Interviewer: How does a small helical binder grip a surface that mixes oily side chains with charges and backbone groups? Our target is a cyclic nucleotide-binding domain-containing protein from Chryseobacterium.

Target sequence: METLIKSILQHVPLSPEEIAACKSFWTEKILEKGDFLLRNGEVCRYDSYIISGVVKAFCINEENGNEEILFLAIDHWWATDIASFSKQKPSIYNIQAVEKTKLLQISHQSFQKMLREKLIWFNRIYFFS

Starting minibinder: MTLIEIFEKIYKKAKKEVKEGKKELKKYSNKDEMIKVVKTSKSLIAYQKNIDKLHFIFLILFQ

Designer: It has to cover the hydrophobic patches without leaving polar groups buried and unpaired. All structures and binding outcomes here are computed, and none has been measured. Each round changes the best binder so far, which we call the reference.

Interviewer: We begin with Q48→L and F56→R. Q48 hydrogen-bonds to the target's H76 backbone and lies against W77; F56 touches target I8, H11, W78 and W121. Is this deleterious?

Designer: Yes, binding is predicted to weaken, with no reliable pose. Leucine cannot make that hydrogen bond, and arginine brings charge to a largely hydrophobic patch. Either could be responsible.

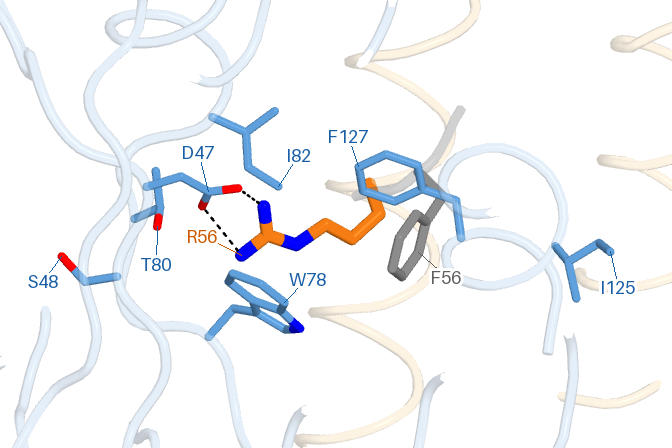
F56→R near target W78, I82 and F127, with the old side chain gray, the new one orange and target residues blue. In every panel, a dashed line is a polar contact in that particular model; the text counts only contacts that most of the models share.

Interviewer: Imagine H55→D with Q63→W. H55 hydrogen-bonds to target D47 and rests on W78 and I82; Q63 bonds to target Q112 and meets L115 and F122. How would affinity compare?

Designer: Predicted affinity is lower, and the placement is uncertain. Aspartate may repel target D47, while tryptophan may crowd the binder's tip.

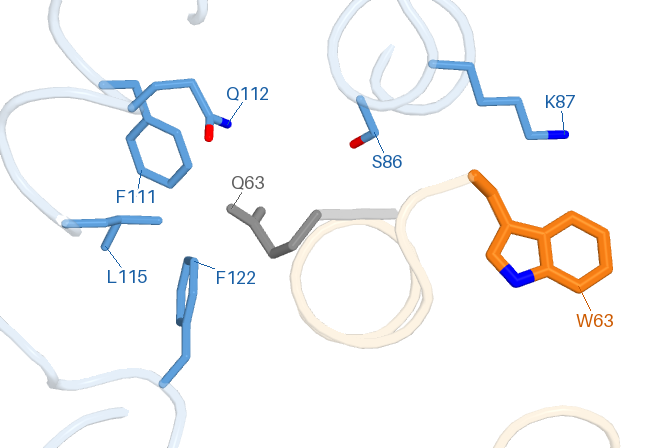
Q63→W laid onto the earlier pose, near target Q112, L115 and F122.

Interviewer: What's the verdict on K22→S and Y47→F? K22 touches target L70, and Y47 touches target F71 and W77.

Designer: Favorable in the prediction, so this becomes the reference. S22 keeps L70 and F47 keeps F71. The binder shifts: E8 forms a salt bridge with target K87, and Y11 and V18 reach target A83 and L70, while helix 3 gives up some packing. Trimming these side chains may let helix 1 settle closer.

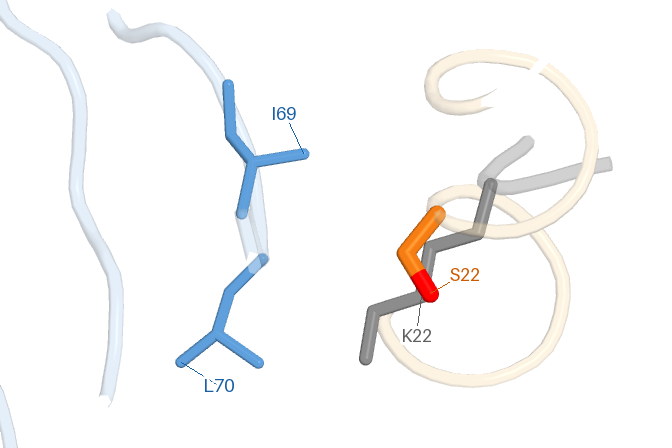
K22→S beside target I69 and L70.

Interviewer: Classify I6→G with L59→R. I6 grazes target F128, while L59 sits against target F111 and L115.

Designer: Detrimental, as modelled, with no dependable pose. Glycine may loosen helix 1, and arginine is probably unwelcome among those oily side chains.

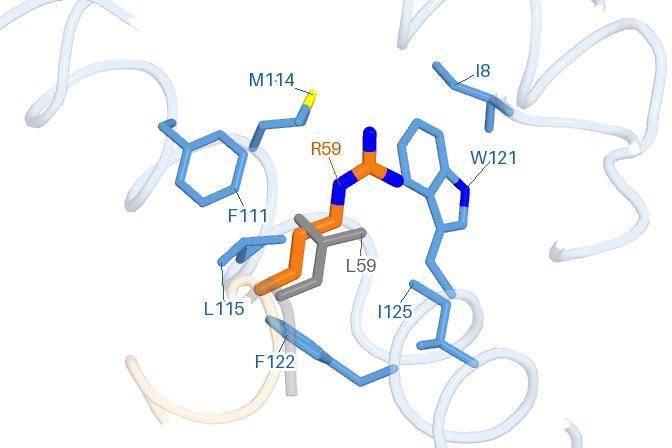
L59→R near target F111, L115 and F122.

Interviewer: Do Q48→R and F62→L hurt? Q48 now just lies against target W77, and F62 meets target S86 and H108.

Designer: No, they are predicted to be neutral, so the reference stays. R48 keeps W77 and bonds to the target's H76 backbone, but L62 only brushes target F111 and Q112, and the binder's E8 salt bridge and V18 contact disappear. Gains and losses may cancel.

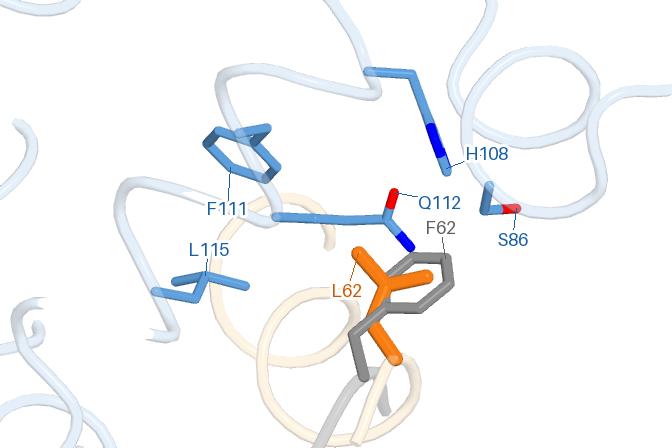
F62→L near target H108, F111 and Q112.

Interviewer: Suppose we make L44→I and K53→G. L44 skims target F71 and W77, and K53 touches target F128.

Designer: Expected affinity is much lower, and no clear pose emerges. Such light contacts don't explain that. Glycine and a beta-branched residue could both destabilize helix 3.

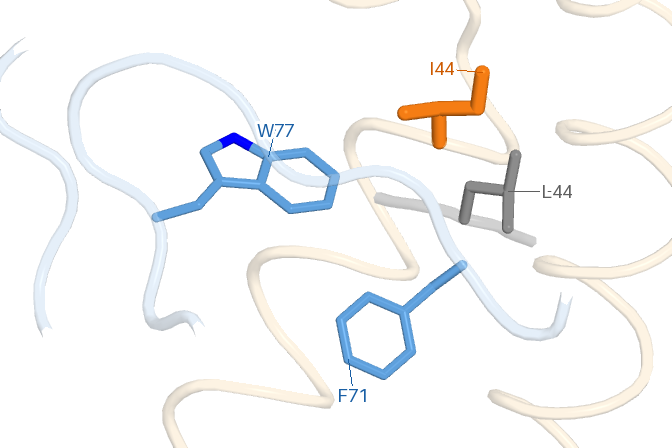
L44→I near target F71 and W77.

Interviewer: Your verdict on L3→Q and L25→I? They touch target F127 and F71, respectively.

Designer: No real predicted change, and neither is kept. I25 still meets F71, Q3 has no lasting partner, and binder F56 loses target I8. Those lost contacts seem dispensable.

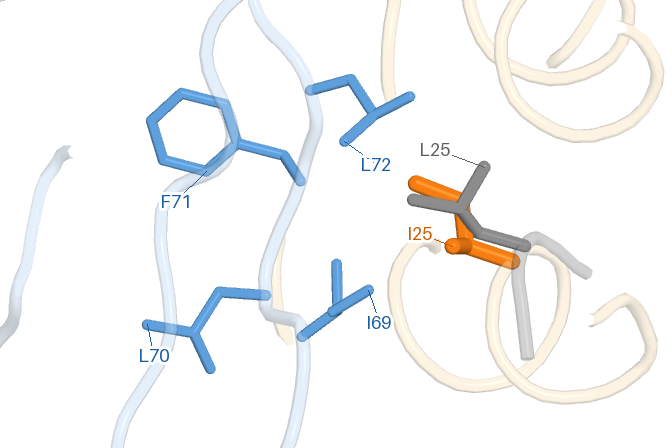
L25→I near target I69 and F71.

Interviewer: How would you class Q48→M with Q63→V? Q48 rests on target W77, and Q63 now only grazes target W121, F122 and I125.

Designer: Detrimental by prediction, with the pose unresolved. Both changes remove a polar group. Methionine, like leucine, cannot offer the target's H76 backbone a hydrogen bond, which may matter.

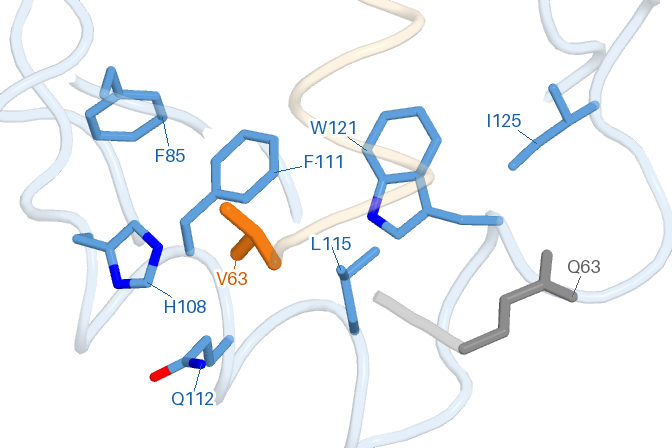
Q63→V laid onto the earlier pose, near target L115, W121 and I125.

Interviewer: Are F47→W and Q48→F deleterious? The present residues lie against target F71 and W77, respectively.

Designer: Yes, severely so in the model, which finds no convincing pose. Larger rings side by side may overfill this area.

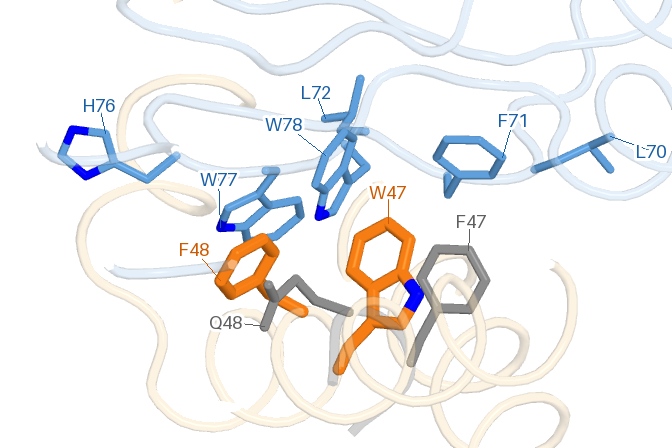
F47→W and Q48→F near target F71, H76 and W77.

Interviewer: Picture K26→M with M34→F. Both positions touch target I69, and M34 also reaches target L72. How does affinity compare?

Designer: It is predicted to be lower, with no trustworthy placement. A rigid ring may fit this strand less well than flexible methionine, though losing the lysine could also matter.

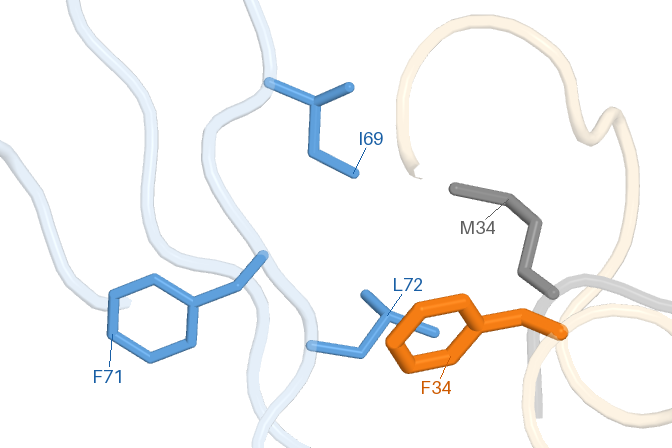
M34→F laid onto the earlier pose, near target I69, F71 and L72.

Interviewer: What about V38→T and Q48→K? V38 contacts target L72, I74 and W77, and Q48 leans on W77 too.

Designer: Predicted binding is much stronger, and both enter the reference. T38 retains I74 and W77. K48 lies against W77 and hydrogen-bonds to the target's H76 backbone, although binder D52 loses its bond to target W78 and F56 loses target I8. Lysine's greasy stem and charged tip plausibly suit a ring beside a backbone carbonyl. Arginine made the same contacts in a neutral pair, though, so lysine alone can't claim the gain.

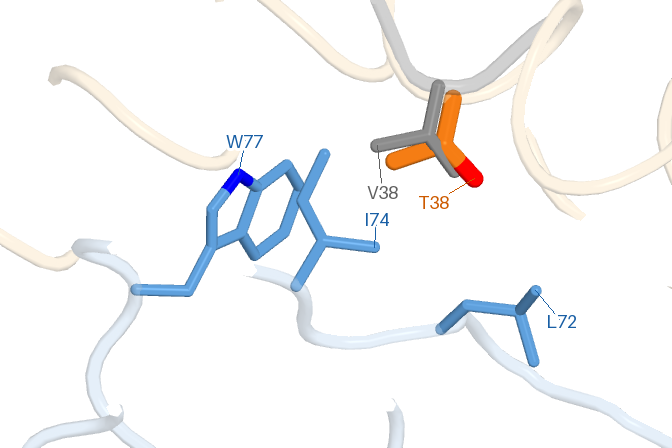
V38→T beside target L72, I74 and W77.

Interviewer: Classify I35→S with F47→E. I35 covers target V54 and I74, and F47 now covers target F71 and W77.

Designer: Strongly detrimental, as computed, without a settled pose. Serine probably leaves a gap, and glutamate would put a negative charge against aromatic rings.

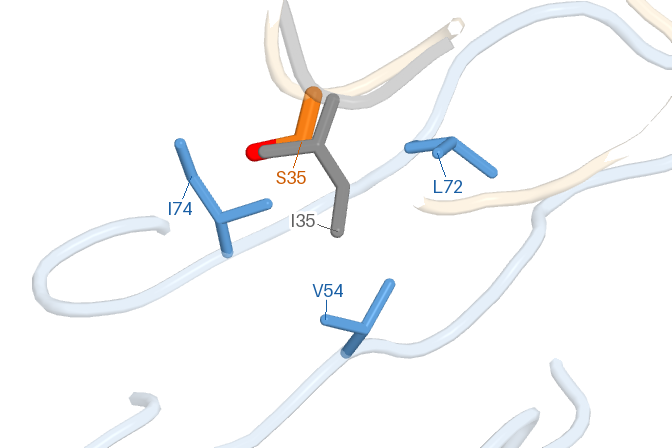
I35→S laid onto the earlier pose, near target V54, L72 and I74.

Interviewer: Would L44→K and I57→N do harm? L44 still skims target F71 and W77, while I57 has no consistent target partner.

Designer: Yes, a large loss is predicted, and the pose is uncertain. The contacts offer little explanation; these hydrophobic residues may support the binder's own fold.

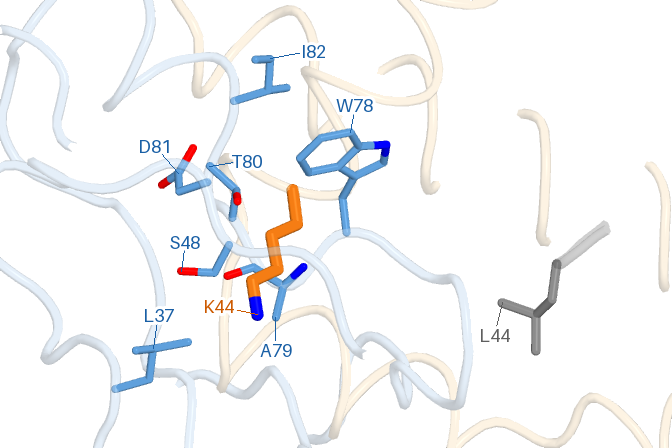
L44→K with target W78, T80 and I82 in view.

Interviewer: Imagine E8→Q and K39→T. E8 forms the salt bridge with target K87, and K39 touches target I74.

Designer: Modelled affinity falls far below the reference. Neither replacement holds a contact, and the binder shifts. Its K31 gains target V54 and D75, and M34 gains target I74, but F7, Y11 and V18 lose target I82, A83 and L70. The salt bridge may help anchor helix 1, though it also vanished in a neutral round.

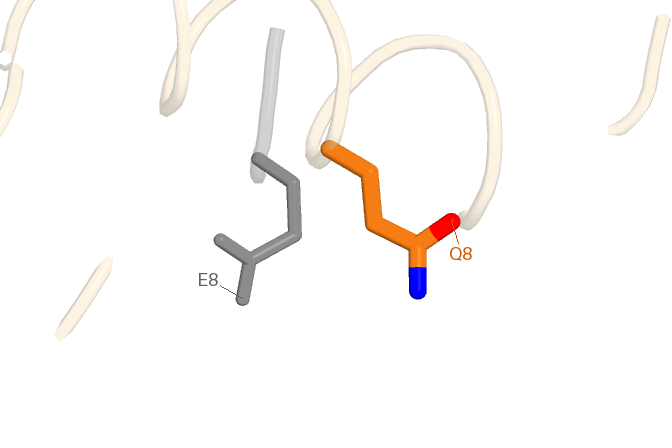
E8→Q with the old binder laid onto the new pose and no target residue close enough to draw.

Interviewer: What's the verdict on H55→L and F56→Y? H55 still bonds to target D47 and rests on W78 and I82; F56 touches target H11.

Designer: Unfavorable, with weaker predicted binding. L55 keeps the packing but loses the hydrogen bond, while Y56 keeps H11 and adds target I8. The missing bond is the likelier cause.

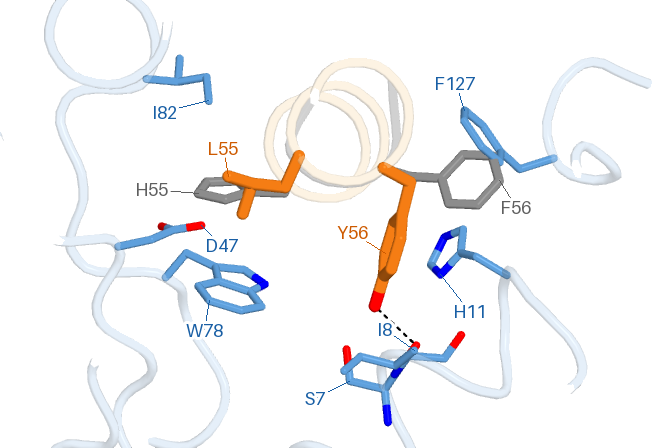
H55→L and F56→Y near target I8, H11, D47 and W78.

Interviewer: And how do you class F56→N with F58→Y? F56 meets target H11, and F58 meets target F85, S86 and F111.

Designer: Neutral in the prediction, so neither carries forward. Both keep their packing, and they add hydrogen bonds to target H11 and H108, respectively. Those bonds may only repay the cost of displacing water.

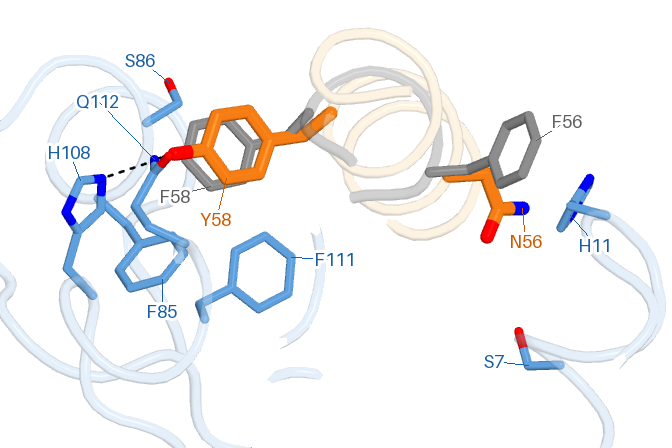
F56→N and F58→Y near target H11, F85, H108 and F111.

Interviewer: Is V18→M with F62→M deleterious? V18 touches target L70 and F71; F62 touches target H108, Q112 and L115.

Designer: No, it is predicted to be advantageous and becomes the reference. M18 keeps its partners, and M62 trades H108 for target F111. Binder S22 gains a hydrogen bond to the target's I69 backbone, and L25 packs against that residue. Flexible methionines may allow a closer fit.

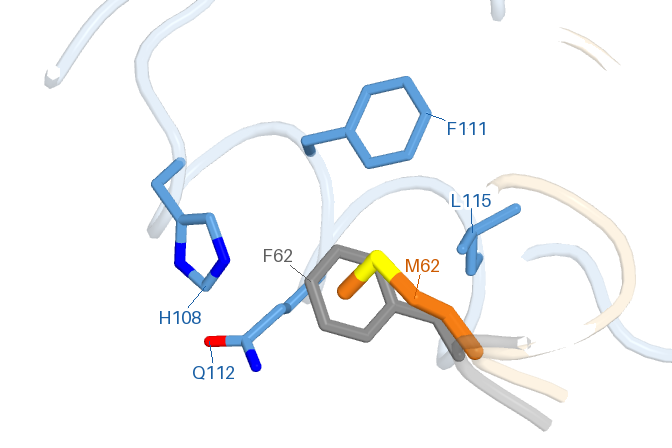
F62→M near target F111, Q112 and L115.

Interviewer: Consider K39→E and F56→V, at positions touching target I74 and H11, respectively. How would affinity compare?

Designer: Predicted affinity is roughly unchanged, and the reference stands. Both contacts survive, suggesting that position 39 contributes through its stem rather than its charge, and that position 56 needs no ring.

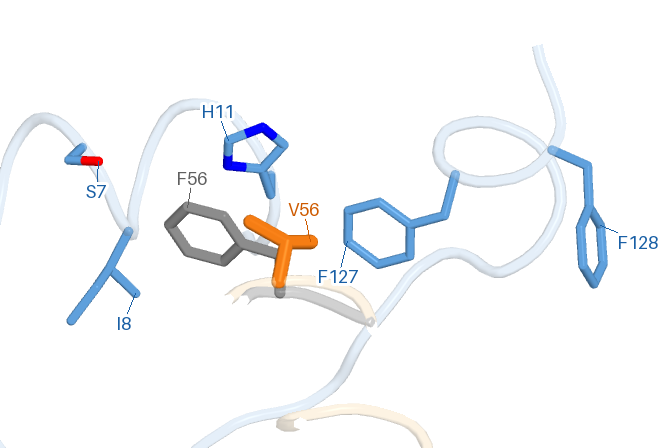
F56→V near target I8, H11 and F127.

Interviewer: Your verdict on L59→A and Q63→S? L59 sits against target F111 and L115, and Q63 brushes target N123.

Designer: Favorable, with stronger predicted binding, and both are kept. A59 retains L115, while S63 lightly touches target L115, R116, F122 and N123. Smaller side chains may let the binder's end nestle against the target's helices.

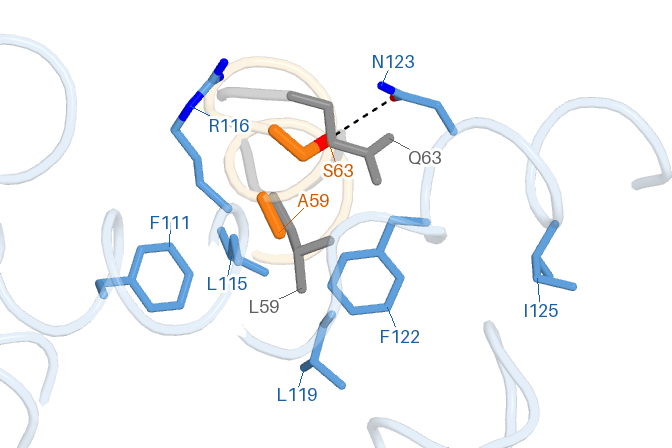
L59→A and Q63→S near target L115, R116 and F122.

Interviewer: Which design comes out best overall?

Designer: That one, carrying V18→M, K22→S, V38→T, Y47→F, Q48→K, L59→A, F62→M and Q63→S. Its modelled interface is confident, and it is predicted to bind far better than the start.

Final sequence: MTLIEIFEKIYKKAKKEMKEGSKELKKYSNKDEMIKVTKTSKSLIAFKKNIDKLHFIFAILMS

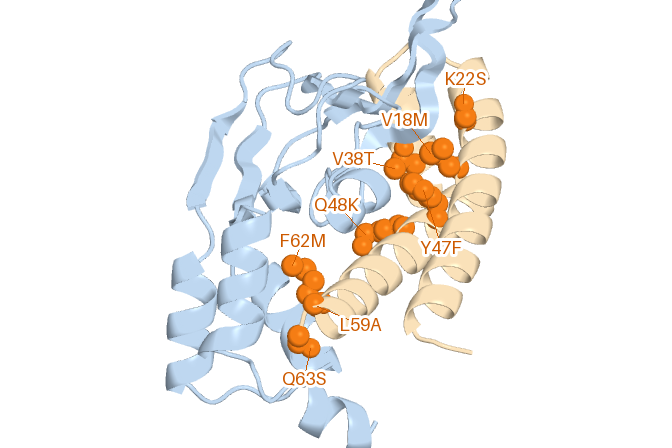
The whole final complex, with the target pale blue, the binder pale orange and side chains that differ from the start as orange spheres.

Interviewer: So what does this target want?

Designer: Changes came in pairs, so individual preferences are inferences. The predictions favor hydrophobic cover from binder M18, L25, M34, I35 and F47 over target V54, I69 through L72, and W77, with small S22 and T38 alongside. Binder F7, Y11, L54 and F58 cover the target helix running from I82 to S86. Near target F111 and L115, they favor flexible M62 with small residues at 59 and 63.

They also favor specific polar partners: binder K48 for the target's H76 backbone, H55 for target D47, and E8, K26 and K31 for target K87, E68 and E99. Binder position 56 is fairly tolerant. They disfavor charges at binder 47 and 59, purely hydrophobic residues at 48, replacing H55, extra bulk at 47 or 63, glycine within helices, and disturbing L44 or I57.